User: What is the target, and where is the site?

Expert: It is a cyclic nucleotide-binding domain-containing protein from Planctomycetota, possibly just one domain of it. The site spans strands with aromatic side chains, a neighbouring loop and a bit of helix. All structures and effects discussed here come from a computational model and have not been verified by measurement.

User: Here is the target: MKVELVRAELQRLLRQSPFRTFIITLKGGERAIIEHPENVAWDPRPGSSSDFYVLTGSLRLFSTFADVSSVAILSGGGDVPGEAIAE

And the starting minibinder: SLALRRSFRELEAARKRLMRGARANAAGEPGGRERYRRAEAEAERRVREAERLLERVRARGGLSPEERREFDRLASFVNIVKANIAYFASQ

In silico complex, binder last:
């Protein structure tokens, strides 16, 4: 259930137009800044693992949706008051 | 293994160009259609190269835990890129 919610929210954010930068925070405290839709990837096939990839010029992170603690949108210079996903 | 990591990086770069080319084409940017077509062809080539590498490595066997992780990551990423290609082809 939590995994499905994280996947759905990430999908929503990755499909938005215009694209808004967002931050993925993992339970261990690691943060990944997502500036482009191609920076996040996962296997869309039914029954695939819940793994996802963050792929930026400086970061190649392999994680799982279950390890996500929050997702927060940045707007207008960095902060997005009122649009974050609490777990 | 150097070969598995190199293939992943090449495929990652090809996927990035595919995603960006597809967006440029969808937005009607000048040259976007040609950019998309070149990127799609490159992505298909890198997928085929990665699949051949995965088969050679699987046939060899004897993978260390690190090589197994690299193998699994490349195999999963191949499926992601194939799904991206199919999606954009359907647009």
């Amino acid at each position: 259930m939590k995994v499905e919610l994280v996947r759905a929210e990430l999908q929503r954010l990755l499909r938005q137009s215009p694209f808004r930068t967002f931050i993925i925070t993992l339970k261990g405290g690691e943060r990944a800044i997502i500036e482009h839709p191609e920076n996040v990837a996962w296997d869309p096939r039914p029954g695939s693992s819940s793994d996802f990839y963050v792929l930026t010029g400086s970061l190649r992170l392999f994680s799982t949706f279950a390890d996500v603690s929050s997702v927060a949108i940045l707007s207008g210079g960095g902060d997005v008051p009122g649009e974050a996903i609490a777990e | 293994s150097l070969a598995l990591r190199r293939s992943f990086r090449e495929l990652e770069a090809a996927r990035k160009r595919l995603m960006r080319g597809a967006r440029a084409n969808a937005a009607g940017e000048p040259g976007g259609r040609e950019r998309y077509r070149r990127a799609e062809a490159e992505a298909e080539r890198r997928v085929r190269e990665a699949e051949r590498l995965l088969e050679r490595v699987r046939a060899r066997g004897g993978l260390s835990p690190e090589e197994r992780r690299e193998f699994d990551r490349l195999a999963s990423f191949v499926n992601i890129v194939k799904a991206n290609i199919a999606y954009f082809a359907s647009q």

The binder meets the site with its first and third helices. Each trial makes substitutions in the incumbent, the best binder so far. What verdict would you give Phe8 to Gln, Arg15 to Glu, Arg20 to Leu and Arg73 to His together?

Expert: Very unfavourable; predicted binding falls sharply, and no reliable pose emerges. Originally, Phe8 rests against the target's Tyr53, Leu55, Arg60 and Phe62. Arg15 hydrogen-bonds to the target's backbone at Glu38 and Val40, Arg20 forms a salt bridge with Glu38, and Arg73 touches Phe62. No single substitution can be blamed.

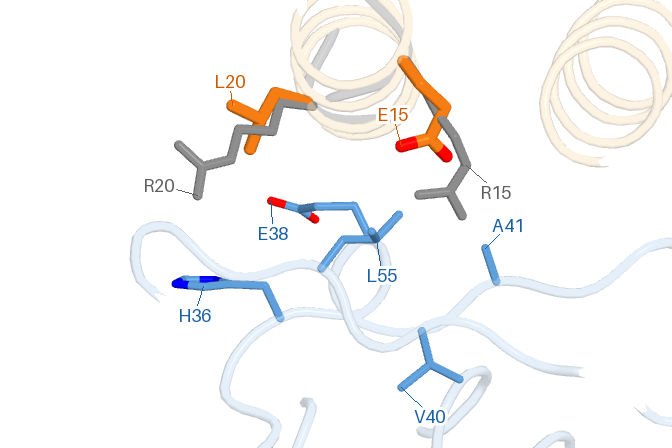
Arg15 to Glu and Arg20 to Leu, overlaid on the earlier pose near the target's Glu38 and Val40, with old side chains gray, new ones orange and target residues blue. In every panel, a dashed line is a polar contact in that particular model; the text follows the consensus of the predictions, so the two can differ.

User: Assess whether Ile80 to Phe damages binding.

Expert: It does; predicted binding suffers. Ile80 sits in the third helix against the target's Ala41, Trp42, Asp43 and Tyr53. Phe loses Ala41 and the binder adopts a different pose, suggesting that the ring is too bulky here.

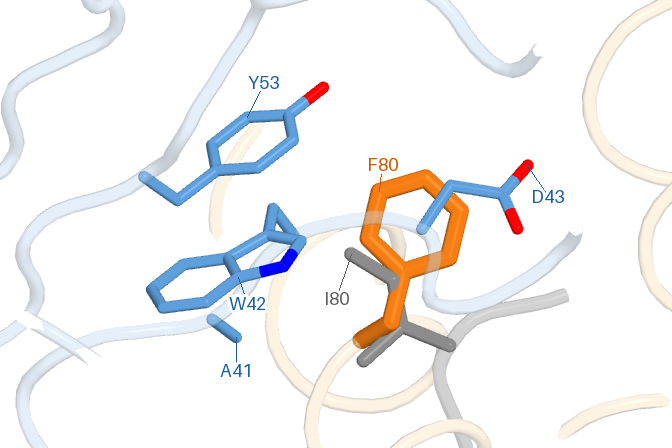
Ile80 to Phe beside the target's Ala41, Trp42, Asp43 and Tyr53.

User: Should I expect Phe8 to Asp to boost binding?

Expert: No, expect a steep decline, with no dependable pose. This first-helix ring covers a largely hydrophobic patch around the target's Tyr53, Leu55 and Phe62. A short, charged side chain probably covers it poorly and is costly to bury.

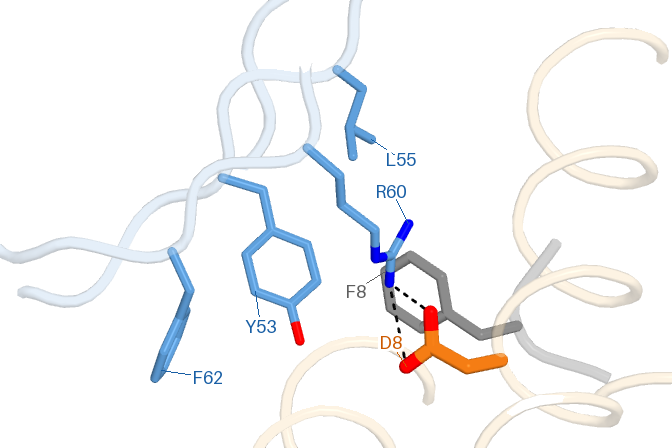
Phe8 to Asp near the target's Tyr53, Leu55, Arg60 and Phe62.

User: Does Lys16 to Arg help or hurt?

Expert: It helps in the prediction, and Arg16 joins the incumbent. Both side chains lie against the target's Glu38. Arginine's broad charged group may suit that acid better, but the unchanged contacts don't explain the gain.

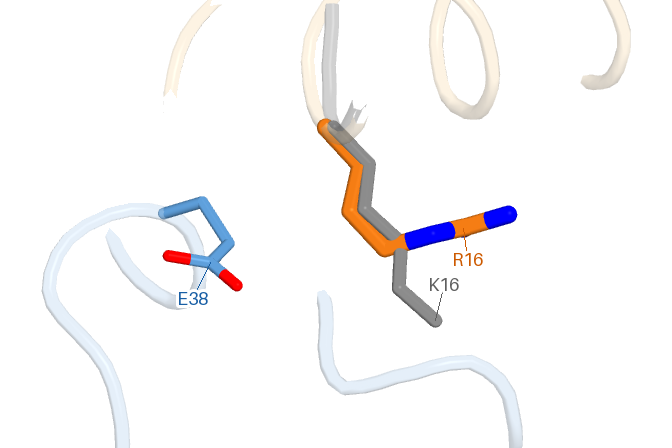
Lys16 to Arg beside the target's Glu38.

User: Imagine the incumbent with Arg9 to Phe, Arg15 to Leu, Ala22 to Arg and Ser76 to Thr. How would its affinity compare?

Expert: Predicted affinity is lower. Phe9 removes a like-charge pairing with the target's Arg60 but makes no lasting contact, and position 22 makes none before or after. Leu15 gives up the hydrogen bonds to the target's backbone and only grazes Ala41. Thr76 trades a hydrogen bond to Tyr53 for contact with Asp51 and Phe62. The pose shifts, pulling the binder's Phe8 off Leu55 and Arg60, so the cause is hard to isolate.

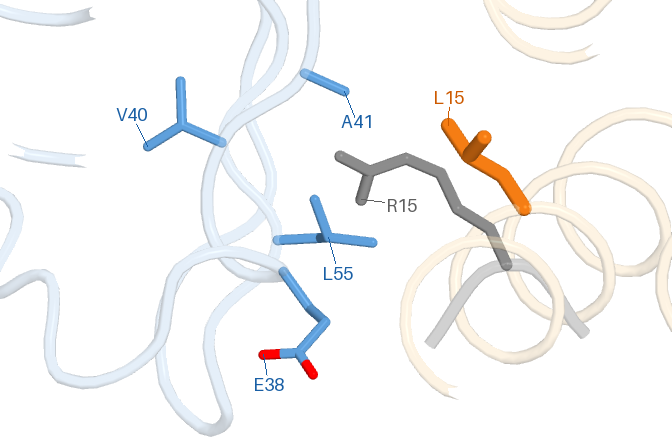
Arg15 to Leu near the target's Glu38, Val40, Ala41 and Leu55.

User: What is your verdict on Ala83 to Gly?

Expert: Favourable; predicted binding goes up, and Gly83 is carried forward. Ala83 presses on the target's Pro44, whereas Gly only brushes the loop from Asp43 to Arg45. The binder's Asn84 gains a hydrogen bond to the backbone of Trp42, and its Ser76 gains one to Asp51. Removing the methyl group may let the third helix settle more snugly.

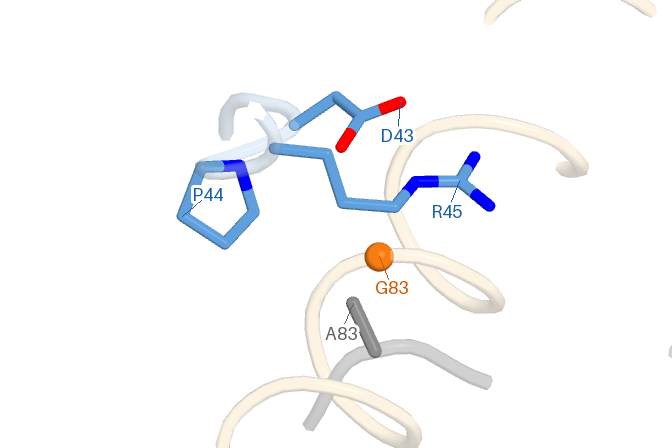
Ala83 to Gly beside the target's Asp43, Pro44 and Arg45.

User: Assess whether Arg16 to Glu harms binding.

Expert: It does; modelled binding weakens. Glu16 still touches the target's Glu38, putting two negative charges together, which is probably unfavourable in this pose. The binder's Arg23 also loses contact with Pro37.

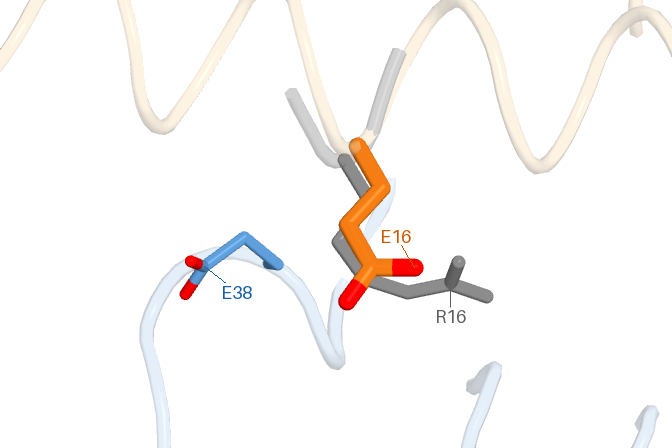
Arg16 to Glu beside the target's Glu38.

User: Should I expect a boost from Glu12 to Lys, Arg15 to Met, Ile80 to Phe and Asn84 to Ser?

Expert: No, expect a large decline, and the model cannot place the binder with confidence. Lys12 puts a positive charge where Glu12 pairs with the target's Arg60. The hydrogen bonds from Arg15 and Asn84 to the target's backbone are also at stake. Phe80 is already unfavourable alone, but each substitution's share is unknown.

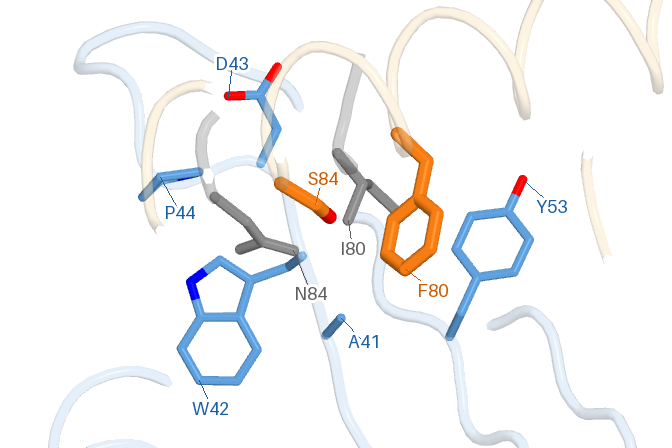
Ile80 to Phe and Asn84 to Ser near the target's Ala41, Trp42, Pro44 and Tyr53.

User: Does Glu29 to Ala help or hurt?

Expert: Neither; predicted binding is about the same, and the incumbent keeps Glu29. This binder loop position has no persistent contact with the target in either form.

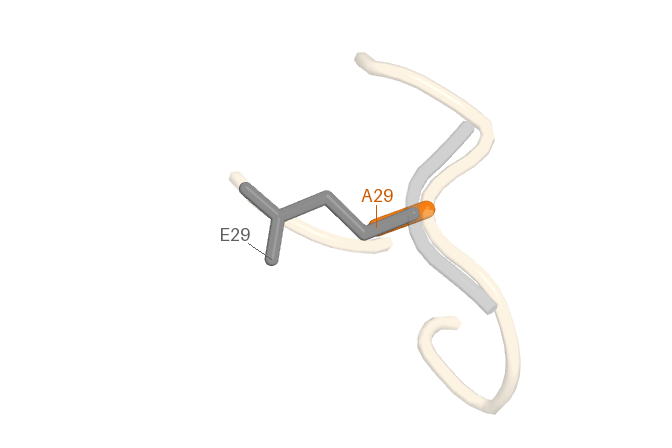
Glu29 to Ala, with no target residue close enough to be drawn.

User: Imagine changing only Ile80 to Glu. How would affinity compare?

Expert: Computed affinity is far lower, with no trustworthy pose. Glu would put a negative charge among the target's Ala41, Trp42 and Tyr53, close to the acidic Asp43. Taken with the Phe result, this suggests a need for a medium-sized hydrophobic side chain.

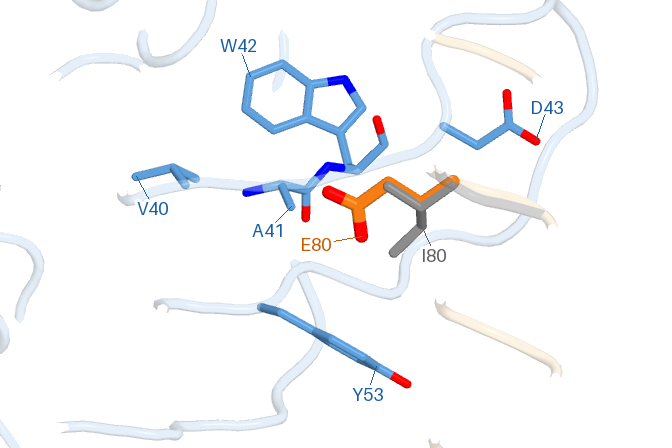
Ile80 to Glu, overlaid on the earlier pose near the target's Ala41, Trp42, Asp43 and Tyr53.

User: What verdict would you give Asn79 to Leu?

Expert: Strongly unfavourable; predicted binding drops and the pose becomes uncertain. Asn79 hydrogen-bonds through its backbone to the target's Arg45. Leu has the same backbone, so that contact doesn't explain the loss. A greasy side chain may simply suit this charged loop poorly.

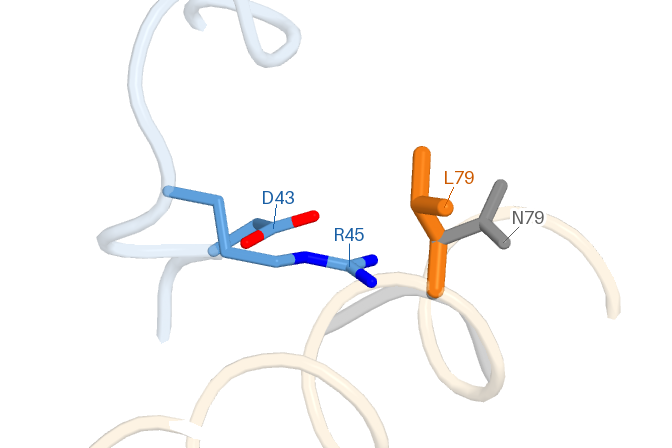
Asn79 to Leu, overlaid on the earlier pose near the target's Asp43 and Arg45.

User: Assess whether Arg73 to Gln damages binding.

Expert: It does; binding is predicted to suffer. Gln keeps the backbone hydrogen bond to the target's Tyr53 but no longer reaches Phe62, and the binder's Ser76 loses its bond to Asp51. Arginine's length probably helps it lie against the Phe62 ring.

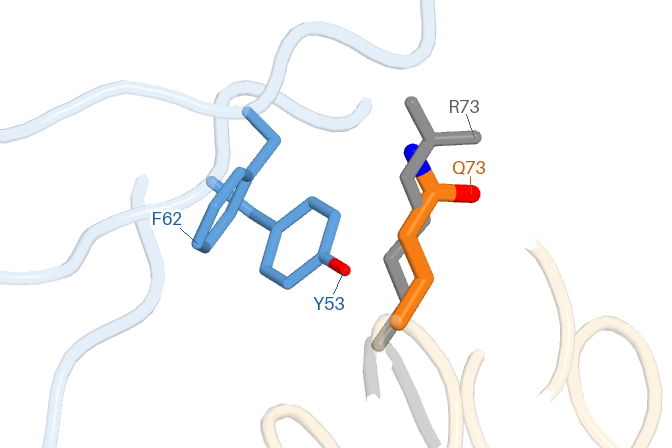
Arg73 to Gln near the target's Tyr53 and Phe62.

User: Should I expect Glu12 to Asp, Arg15 to Leu, Arg16 to Glu and Tyr87 to Phe to boost binding?

Expert: Yes, a boost is predicted, and all four enter the incumbent. The pose shifts. Asp12 keeps the salt bridge to the target's Arg60 and adds a hydrogen bond to Tyr53. Leu15 exchanges hydrogen bonds to the target's backbone for hydrophobic contact with Leu55. Position 16 leaves Glu38 and, as Glu, also pairs with Arg60. Phe87 stays on Pro44 but loses the tyrosine's hydrogen bond to the target's own Arg15.

Glu16 hurts alone, and Leu15 appears in an earlier losing combination, so the shift plausibly gives both better partners. No one substitution earns the credit.

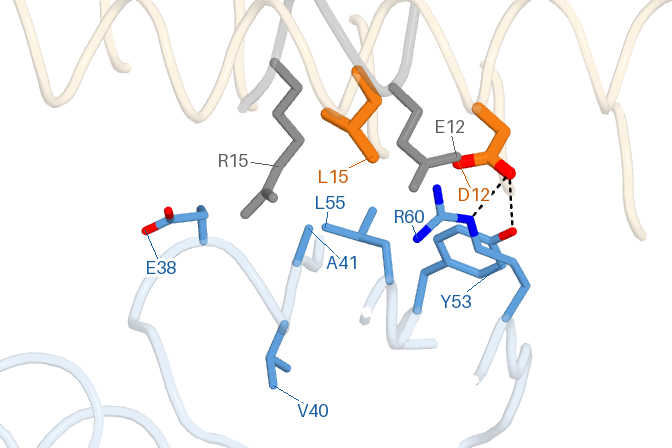
Glu12 to Asp and Arg15 to Leu near the target's Glu38, Tyr53, Leu55 and Arg60.

User: Do Phe8 to Met, Asp12 to Ser, Phe77 to Leu and Asn79 to Tyr help or hurt?

Expert: Together they hurt predicted binding badly. Met8 and Leu77 both keep the target's Tyr53 but lose Phe62. Ser12 still hydrogen-bonds to Tyr53, yet the salt bridges from binder positions 12 and 16 to Arg60 disappear. Tyr79 only skims Asp43 and Arg45, without the backbone hydrogen bond. Lost aromatic contact and lost charge pairing may both contribute.

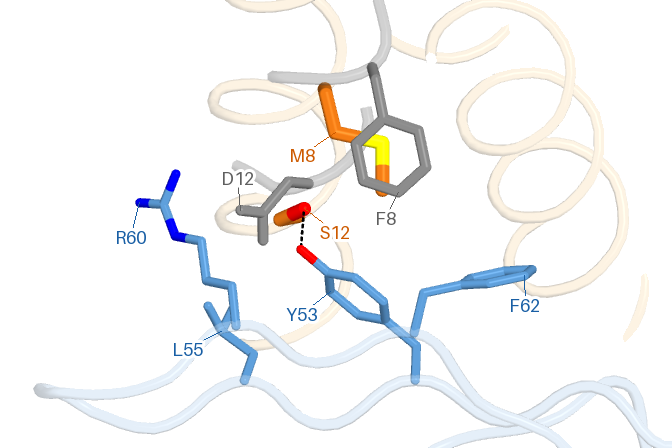
Asp12 to Ser and Phe8 to Met near the target's Tyr53, Arg60 and Phe62.

User: Imagine the incumbent with Arg20 to Lys, Asn79 to Trp, Lys82 to Leu and Phe87 to Leu. How would affinity compare?

Expert: Modelled affinity is much lower. Lys20 and Leu82 lose faint contacts with the target's Glu38 and Arg45, respectively, and Leu87 loses Pro44. Trp79 leans on Asp43 and Arg45 but lacks the backbone hydrogen bond. A weaker hold on the target's loop is a plausible cause.

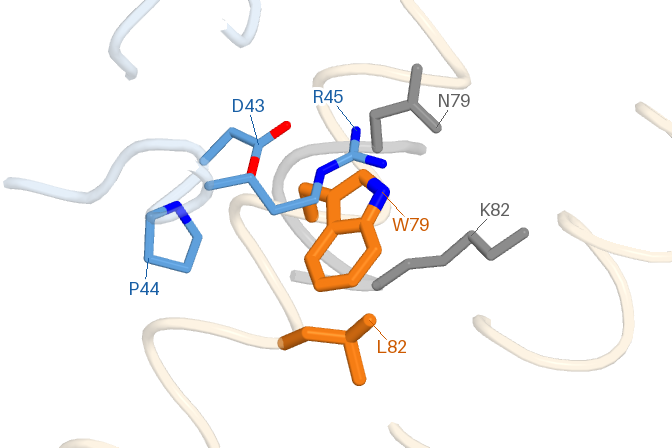
Asn79 to Trp and Lys82 to Leu beside the target's Asp43, Pro44 and Arg45.

User: What is your verdict on Phe8 to Met, Asp12 to Ile, Met19 to Asn and Arg23 to Pro?

Expert: Very unfavourable; predicted binding plunges. Met8 retains only the target's Phe62. Ile12 touches Leu55 but forfeits the polar bonds to Tyr53 and Arg60. Asn19 loses Met19's contacts with Glu38 and Ala41, and Pro23 loses the salt bridge to Glu38. Proline may also distort the first helix, though these effects cannot be separated.

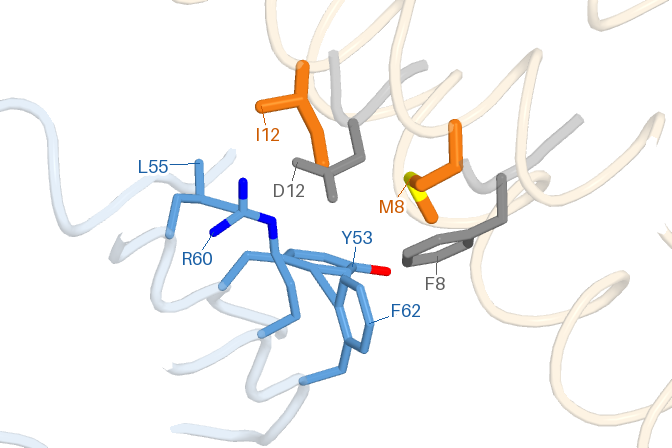
Asp12 to Ile and Phe8 to Met near the target's Tyr53, Leu55, Arg60 and Phe62.

User: Which design is best overall?

Expert: The incumbent carrying Asp12, Leu15, Glu16, Gly83 and Phe87. Its interface is modelled with confidence, and its predicted binding is far better than the starting design's.

Its sequence is: SLALRRSFRELDAALERLMRGARANAAGEPGGRERYRRAEAEAERRVREAERLLERVRARGGLSPEERREFDRLASFVNIVKGNIAFFASQ

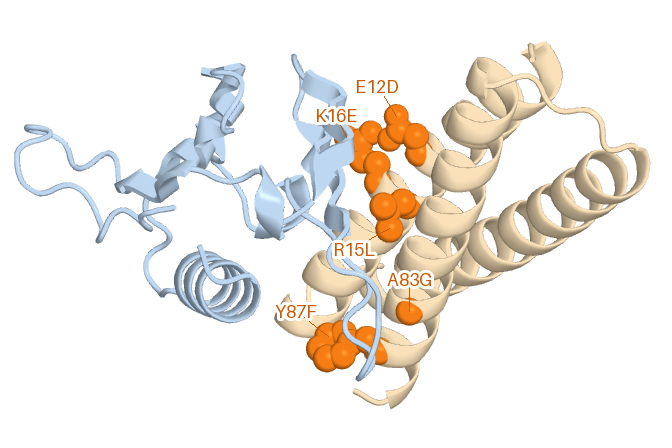
The final complex, with the target pale blue, the binder pale orange and side chains that differ from the start as orange spheres.

User: What does this target want from a binder?

Expert: The predictions favour aromatic rings at binder positions 8 and 77 against the target's Tyr53 and Phe62, with a long Arg73 also reaching Phe62. Along the target's loop, they favour a medium-sized hydrophobic Ile80, a tiny Gly83 and a ring at 87 over Pro44. Small polar residues supply hydrogen bonds: Ser76 to Asp51, Asn79 through its backbone to Arg45, and Asn84 to the backbone of Trp42.

In the final pose, the acids at binder positions 12 and 16 pair with the target's Arg60, Leu15 covers Leu55, Met19 meets Ala41, and Arg23 pairs with Glu38. Support for positions 12, 15, 16 and 87 comes from a combined change, so those choices are best kept together.

The predictions argue against an acid at 8 or 80, a bulky ring at 80, a shorter side chain at 73, large or greasy replacements for Asn79, and an acid facing the target's Glu38.